Student: The target is a VapC family toxin of a type II toxin-antitoxin system, from a Gemmatimonadota bacterium.

Target sequence: MNMVIDTSAIIASVMRGPERDALAEAASGHVLIAPGFVRWEVCQALSVMIRQKGIDVVEARRGMEILDNIPLRYVDVDMEQVLSIASRMKGVAADAFLLETAVRYNAPLLTLDRSLGRAAESLGIDVVRMGNQGG

Starting nanobody, numbered sequentially: QVQLQESGGGLVQAGGSLRLSCAASGSTSGKNVMDWDRQAPGKQRELVATISSDGTTDYADSVKGRFTISRDNAKNTVYLQMNSLKPEDTAVYYCNAYVSIGRYLGRYYWGQGTQVTVSS

Modelled complex:
């Protein structure tokens, strides 16, 4: 059914990260959803990586091209619930958007961010466990 | 399952040209992105050129104007025309494909590489 995907998992998928095959397997058979800001956050993260000389611009542009091959459904969030979740959390406020989406859609969360994963578990959200990385 | 086979590498003098080929076999239906990467001894692998299934191309700055990526979809083959070769172009060149086969996240496939050596 639905599965929430965050920026960390998207970047690993589109930038040929070591987790890419395990992420593809874990996402198989699910409709990938994310709050709309995630698209913005991917571009911002790639921009930071360019400035830090971790990738060049041609690699970032290819990553965005690959993202266009992912049929990701961007969804709205309930802002009152986002604020409620954020008031109970420590850490990055943007995580509350991902958590609200997972709660609203009763969907598991696919992420490589351990802090977001722990926050999700504290709210009763299933965090997708990946098997061994593909070979 | 997709398999990639590179060919066309070899030894060439500076200023010369080579044309690399990457033939894909297996199931390649749908959209894909095909790349040429290279890795010189002791250096990190770098993206050289990329081409989408709709024909959109992009290049690393170091090869712009000298290299041309193209594809023949009927033959499932991608080419890299390398002109005005320099000794710094010496590397193993790898073909890579990102292929979506009915899944939301696609898979990456790699060839074994072909050696290009440019003598001064």
């Amino acid at each position: 059914m639905n599965m929430v995907i965050d920026t960390s998992a998207i970047i690993a998928s589109v930038m040929r990260g070591p987790e890419r095959d395990a992420l593809a397997e874990a996402a198989s058979g699910h409709v990938l959803i994310a709050p709309g800001f995630v698209r913005w956050e991917v571009c911002q993260a790639l921009s930071v990586m360019i400035r830090q000389k971790g990738i060049d611009v041609v690699e970032a542009r290819r990553g965005m091209e690959i993202l266009d091959n992912i049929p990701l459904r961007y969804v709205d969030v309930d802002m009152e619930q986002v604020l409620s979740i954020a008031s109970r959390m420590k850490g990055v406020a943007a995580d509350a958007f991902l958590l609200e989406t997972a709660v609203r859609y009763n969907a598991p969360l696919l992420t490589l961010d351990r802090s977001l994963g722990r926050a999700a578990e504290s709210l009763g959200i299933d965090v997708v466990r990946m098997g061994n990385q593909g070979g | 399952q997709v398999q990639l086979q590179e060919s066309g590498g070899g030894l060439v003098q500076a200023g010369g040209s080579l044309r690399l080929s990457c033939a894909a076999s297996g199931s390649t239906s749908g959209k894909n992105v095909m790349d040429w990467d290279r890795q010189a001894p002791g250096k990190q692998r770098e993206l050289v050129a990329t081409i989408s299934s709709d024909g959109t191309t992009d290049y690393a700055d170091s090869v712009k104007g000298r290299f041309t990526i193209s594809r023949d979809n009927a033959k499932n083959t991608v080419y890299l025309q390398m002109n005005s070769l320099k000794p710094e172009d010496t590397a193993v060149y790898y073909c890579n494909a990102y292929v979506s086969i009915g899944r939301y996240l696609g898979r990456y496939y790699w060839g074994q590489g072909t050696q290009v050596t440019v003598s001064s």

Tutor: All structures and binding effects here are computed predictions, not measurements.

Student: In the first round, is binding to the target preserved with the nanobody mutation S100I?

Tutor: Preserved and greatly improved, by prediction. S100, in CDR3, has no steady contact, whereas isoleucine packs against the target's N69, I70 and P71. Covering that largely nonpolar patch probably outweighs the contact lost between the binder's Y108 and the target's I66. This becomes the best design so far.

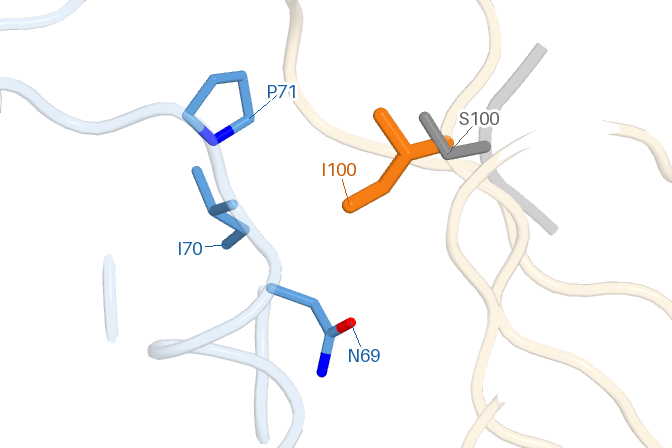
S100I beside target N69, I70 and P71, with the old side chain gray, the new one orange and target residues blue. Dashes in these pictures mark polar contacts in a single prediction; the text follows the consensus of the predictions, so the two can differ.

Student: Is the interaction likely to be reinforced by V33F with L105N?

Tutor: No, likely badly undermined. V33 in CDR1 rests on the target's I66, and L105 in CDR3 nestles among its S13, L23, A24, A27, L32 and I70. The variant has no reliable pose to inspect. Phenylalanine may be too bulky, or asparagine too polar for that greasy site, or both.

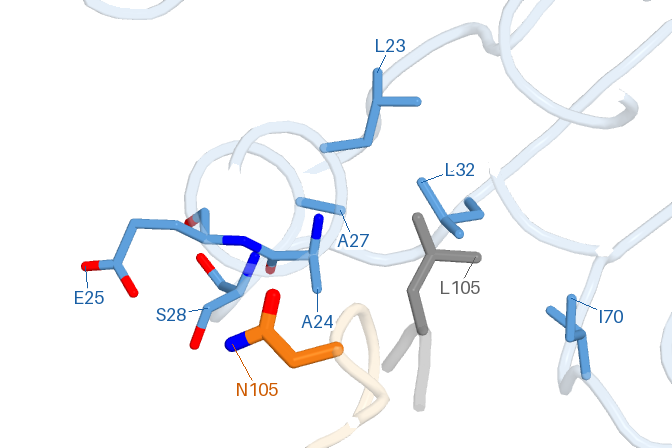
L105N laid onto the earlier design's pose, near target L23, A24, A27, L32 and I70.

Student: Say whether Y108F raises binding.

Tutor: It doesn't; predicted binding is flat. This CDR3 tyrosine hydrogen-bonds to the backbone of the target's S13 and V14 and lies against R16 and R20. Phenylalanine gives up the hydrogen bonds, keeps both arginine contacts and adds the target's I66, apparently an even trade. Y108 stays.

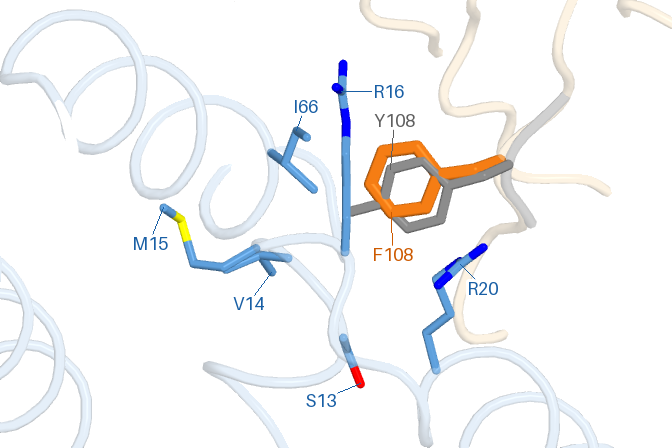
Y108F with target S13, V14, R16, R20 and I66.

Student: Does L105R with Y108D confer improved recognition of the target?

Tutor: No, predicted recognition worsens sharply, and the complex cannot be modelled with confidence. One mutation puts a charge where leucine fills a hydrophobic site, and the other removes the ring lying against the target's R16 and R20. Either could account for the loss.

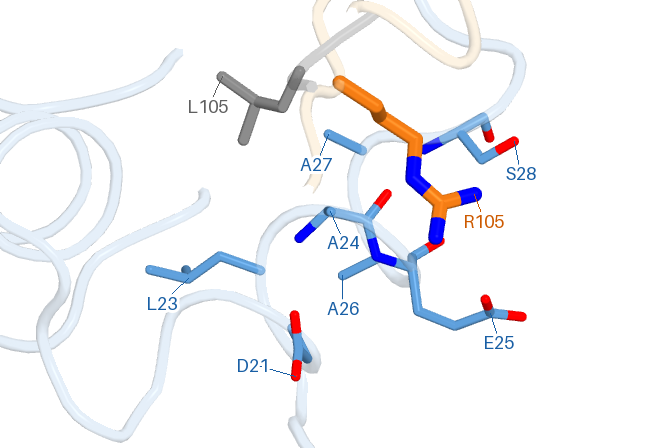
L105R laid onto the earlier design's pose, near target L23, A24, E25 and A27.

Student: Is binding preserved in the D35E variant?

Tutor: No, it's predicted to be reduced. D35 in CDR1 forms salt bridges with the target's R16 and R62. Glutamate keeps both, and the binder's T50 even gains contact with R62, so the contacts don't explain the decline. Perhaps the longer side chain fits less comfortably.

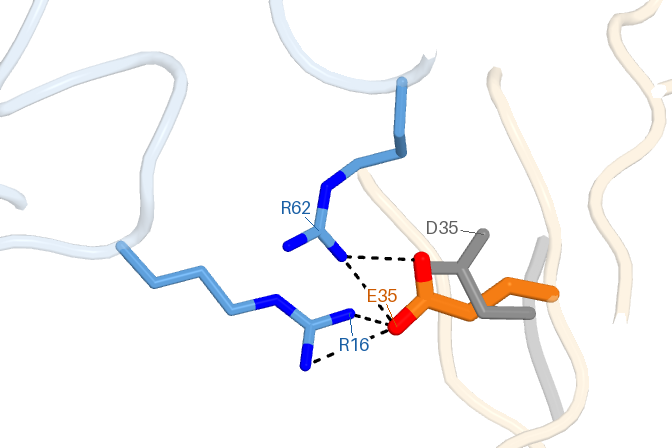
D35E with target R16 and R62.

Student: Are Y98H and Y104K together likely to reinforce the interaction?

Tutor: No, they likely undermine it severely. Both tyrosines are in CDR3, Y98 against the target's I66 and I70, and Y104 along its S28, G29 and H30 loop. The replacements may offer poorer packing surfaces, but no trustworthy pose emerges, and their effects can't be separated.

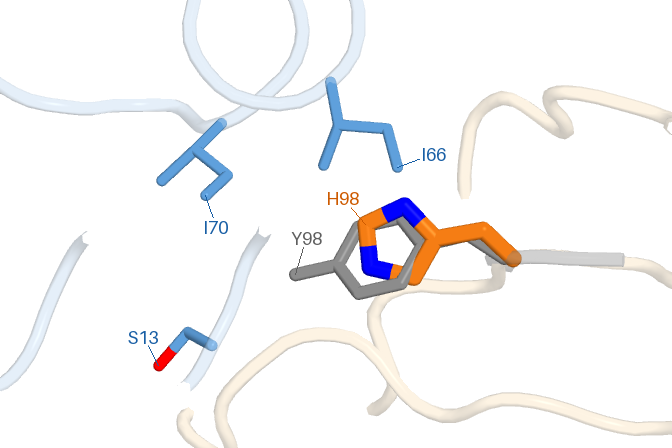
Y98H laid onto the earlier design's pose, near target S13, I66 and I70.

Student: Say whether R107G raises binding.

Tutor: It doesn't; it lowers predicted binding a great deal. R107 in CDR3 leans on the target's A24 and forms a salt bridge with its E25. Glycine makes no lasting contact. Losing both the packing and the charge pair is the likely cause, and glycine may also loosen the loop.

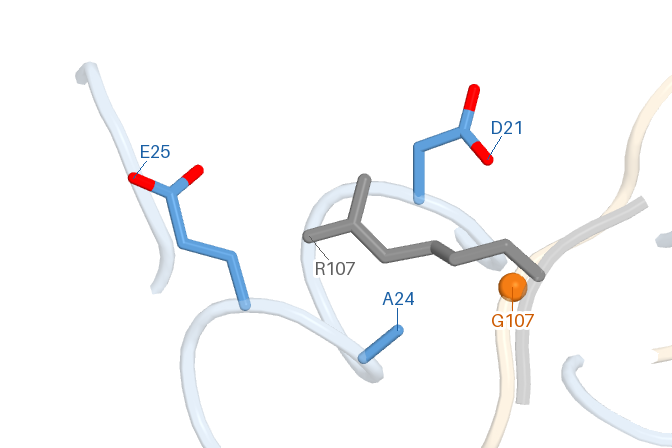
R107G with target D21, A24 and E25.

Student: Does S52G with N96T improve recognition?

Tutor: No; modelled recognition is about the same. S52 in CDR2 packs against and hydrogen-bonds to the target's E65, which glycine only grazes. In CDR3, T96 hydrogen-bonds to the target's R16, where asparagine simply rests against it, and the binder's Y108 regains the target's I66. Gains and losses may cancel, and neither mutation is kept.

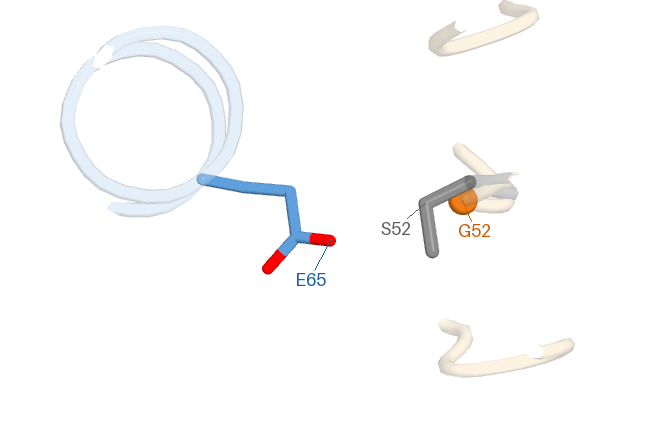
S52G beside target E65.

Student: Is binding preserved with S52N and Y104R?

Tutor: Yes, essentially preserved in the prediction. N52 hydrogen-bonds to the target's E65 and N69. R104 swaps tyrosine's packing along the target loop for a hydrogen bond to S28, and the binder's V33 picks up the target's R62. The added polar contacts bring no net benefit, so the best design so far stands.

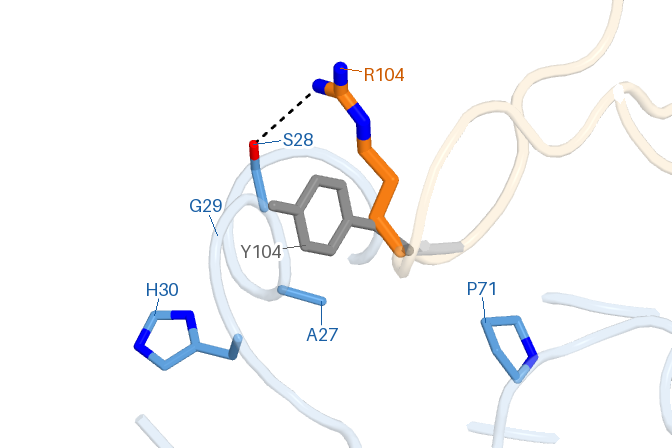
Y104R with target A27, S28, G29, H30 and P71.

Student: Is the interaction likely to be reinforced by Y98D?

Tutor: No, likely undermined. Aspartate gains salt bridges with the target's R20 and R62 and still touches I66, but loses I70. Other contacts shift too: the binder's G106 and Y108 gain hydrogen bonds, while its S52, Y104 and L105 each lose some packing. Partly burying a charge and disturbing those neighbors may cost more than the salt bridges repay.

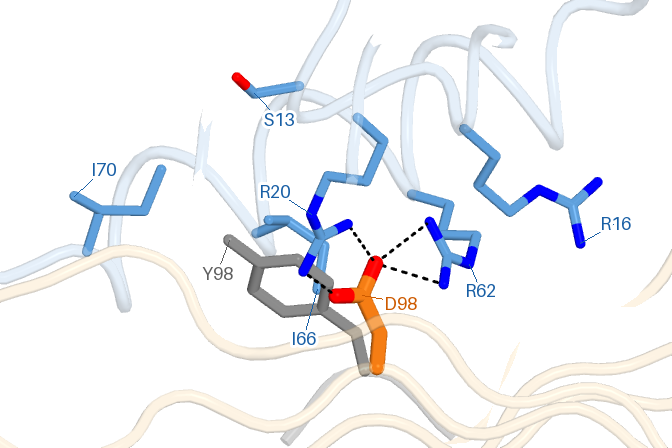
Y98D with target R16, R20, R62, I66 and I70.

Student: Say whether V33I raises binding.

Tutor: It does, according to the prediction. Isoleucine keeps valine's contact with the target's I66 and also reaches N69, although the binder's I100 slips off the target's P71. One extra carbon seems to fill the space against this helix better. V33I joins S100I in the best design so far.

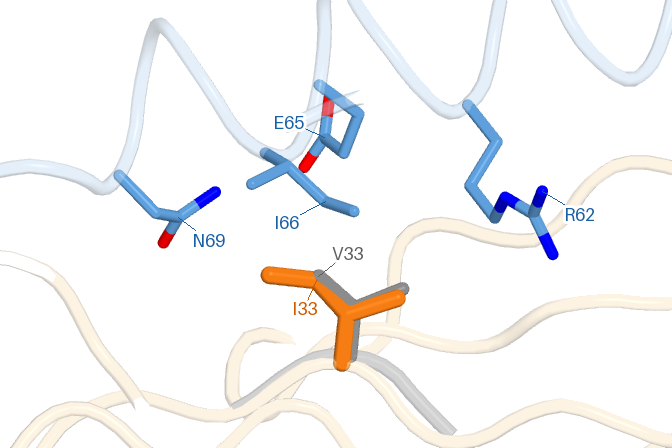
V33I with target R62, E65, I66 and N69.

Student: Does T56R with Y98W confer improved recognition?

Tutor: No, predicted recognition worsens. In CDR2, T56 hardly reaches the target's E65, while arginine forms a salt bridge with it. W98 extends tyrosine's packing from the target's I66 to N69 and I70. However, the binder's S52 loses its hold on E65, and its I33 shifts from N69 to E65. The larger residues may be displacing their neighbors, but neither can be singled out.

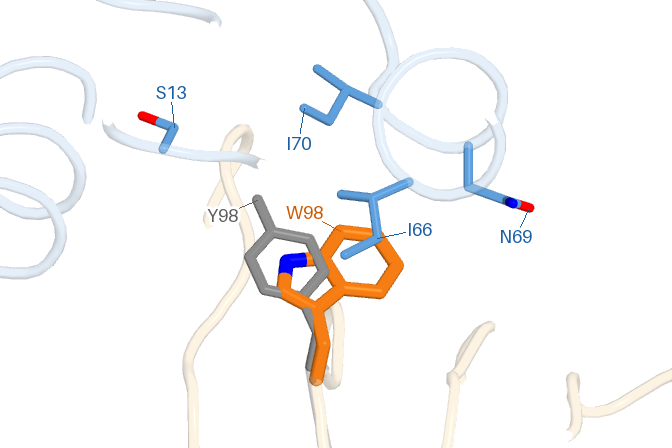
Y98W with target S13, I66, N69 and I70.

Student: Is binding preserved with R103N and Y104P?

Tutor: Yes, predicted binding is essentially preserved. R103 in CDR3 only brushes the target's H30 and P71, whereas asparagine rests on its A24 and hydrogen-bonds to the backbone there. Proline trades the target's S28 to H30 loop for the nonpolar A27 and L32. Among other shifts, the binder's K31 and I33 lose the target's N69, perhaps offsetting the gains. The pair isn't carried forward.

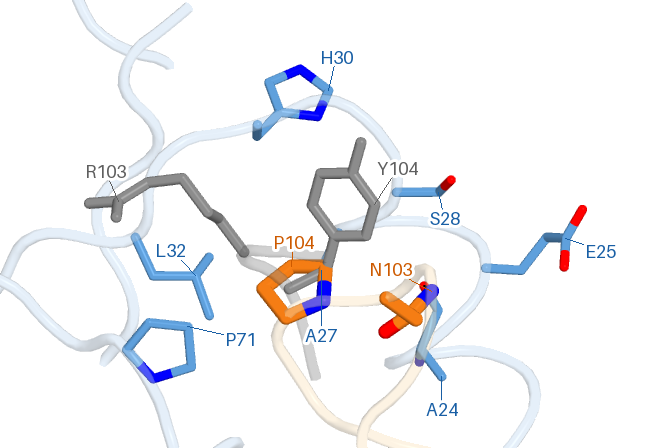
R103N and Y104P with target A24, A27, S28, H30, L32 and P71.

Student: Is D35S likely to reinforce the interaction?

Tutor: No, it likely undermines it heavily. The salt bridges to the target's R16 and R62 give way to a hydrogen bond with R62, and new contacts from the binder's T50 and N96 to that arginine don't compensate. Since glutamate also falls short, this site seems to need both the charge and aspartate's short reach.

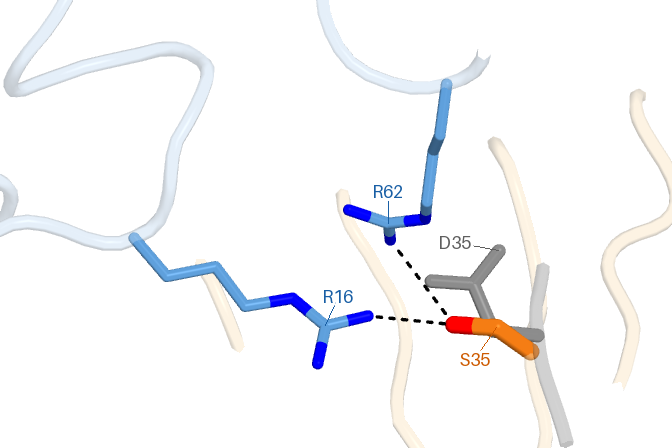
D35S with target R16 and R62.

Student: Say whether S52T raises binding.

Tutor: It doesn't; computed binding is flat. Threonine still sits against the target's E65 but lacks serine's hydrogen bond. The binder's I33 gains contact with E65, and its D54 no longer lies near that like charge, while its N96 and I100 lose the target's R16 and I70, respectively. These changes appear to balance, and S52 remains.

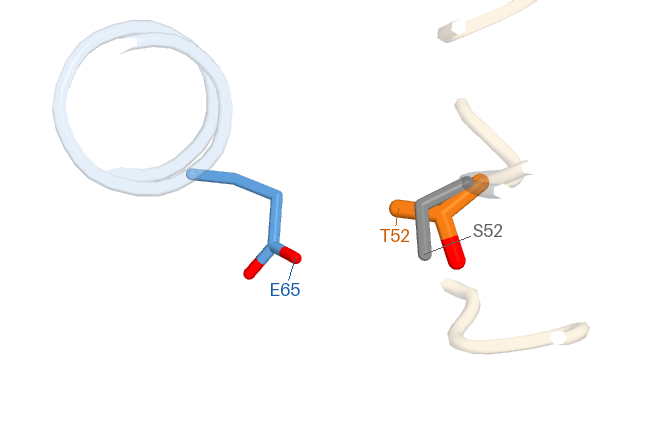
S52T beside target E65.

Student: Does I101T with Y104P improve recognition?

Tutor: Yes, predicted recognition improves, and both enter the best design so far. Position 101 in CDR3 has no steady target contact with either residue. P104 packs against the target's A27, S28 and L32, leaving G29 and H30, while the binder's S52, N96 and L105 lose some packing. Proline may stiffen the loop, and threonine may suit an exposed position. Still, Y104P brings no gain alongside R103N, so proline alone can't take the credit.

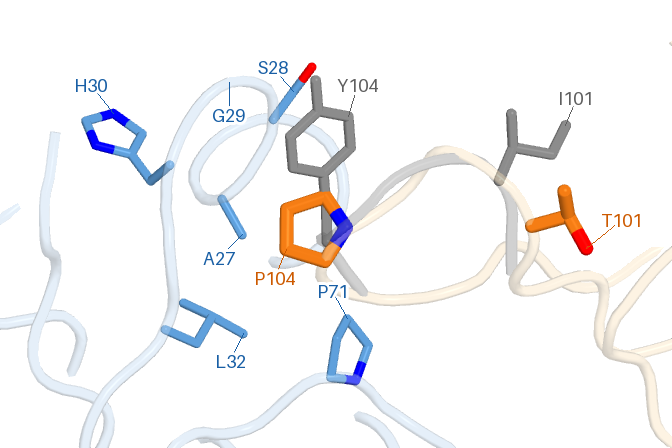
I101T and Y104P with target A27, S28, G29, H30, L32 and P71.

Student: Is binding preserved when S52T comes with R103G?

Tutor: Preserved and improved, by prediction, so both are carried forward. S52 now only skims the target's E65, and threonine restores the packing. Position 103 barely meets the target as either arginine or glycine. Yet the binder's P104 moves from the target's S28 to P71, its L105 regains I70, and its D54 is no longer close to E65. Glycine may let the loop settle, but S52T is neutral in an earlier background, and this round doesn't separate the two.

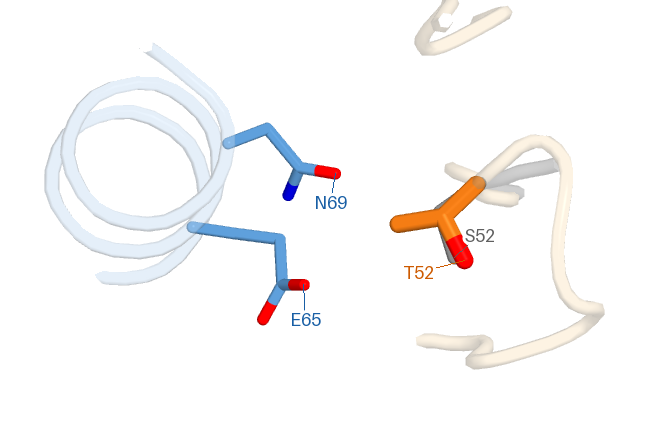
S52T with target E65 and N69.

Student: Is the interaction likely to be reinforced by G106N?

Tutor: No, likely undermined by a wide margin. G106 in CDR3 makes only glancing contact with the target's A24. Asparagine hydrogen-bonds to the target's S13, but the binder's Y108 loses its bond to that residue's backbone. That swap hardly explains so large a drop, given that Y108F is tolerated. The loop may need glycine's small size or backbone freedom here.

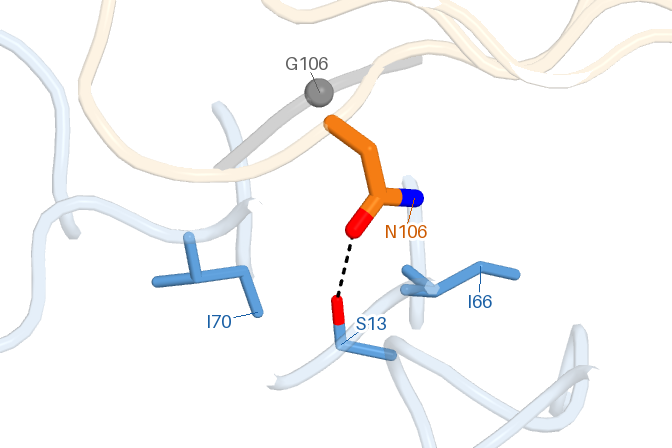
G106N with target S13, I66 and I70.

Student: Which design is best overall?

Tutor: The one carrying V33I, S52T, S100I, I101T, R103G and Y104P. Its modelled interface is confident, and it is predicted to bind far better than the starting nanobody.

Final sequence: QVQLQESGGGLVQAGGSLRLSCAASGSTSGKNIMDWDRQAPGKQRELVATITSDGTTDYADSVKGRFTISRDNAKNTVYLQMNSLKPEDTAVYYCNAYVITGGPLGRYYWGQGTQVTVSS

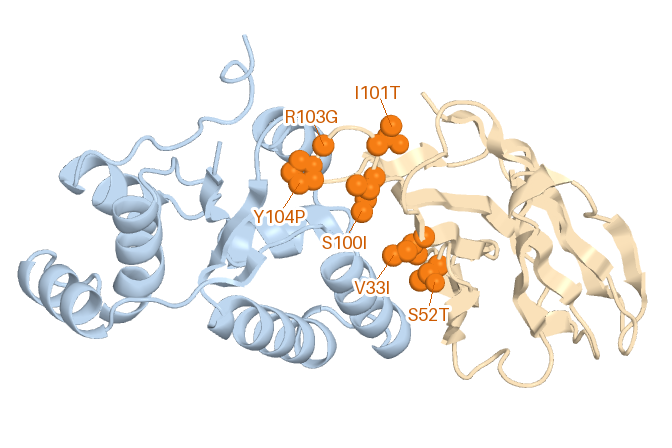
The whole final complex, with the target pale blue, the binder pale orange and side chains that differ from the start as orange spheres.

Student: What does this target want from a binder?

Tutor: The predictions favor close nonpolar packing, supported by a few well-placed charges. On the binder, isoleucine suits position 100, against the target's N69 and I70, and position 33, against its E65, I66 and N69. They favor keeping tyrosine at 98 over the target's I66, and an aromatic ring at 108 along its R16 and R20, with the hydroxyl optional. L105 fills the hydrophobic site around the target's L23, A27, L32 and I70, though its importance is inferred from contacts and paired mutations only.

For charge, they favor aspartate at binder position 35, pairing with the target's R16 and R62, and arginine at 107, pairing with its E25. The binder's D37 and D58 also form salt bridges, with the target's R16 and R61, but are never varied. Glycine is preferred to asparagine at binder position 106, while T52, T101, G103 and P104 help as parts of pairs.

The predictions argue against lengthening or neutralizing the binder's D35, removing its R107 side chain, or trading hydrophobic packing for a charge at 98. An extra hydrogen bond or salt bridge is no assurance of better predicted binding, especially when neighboring contacts are lost with it.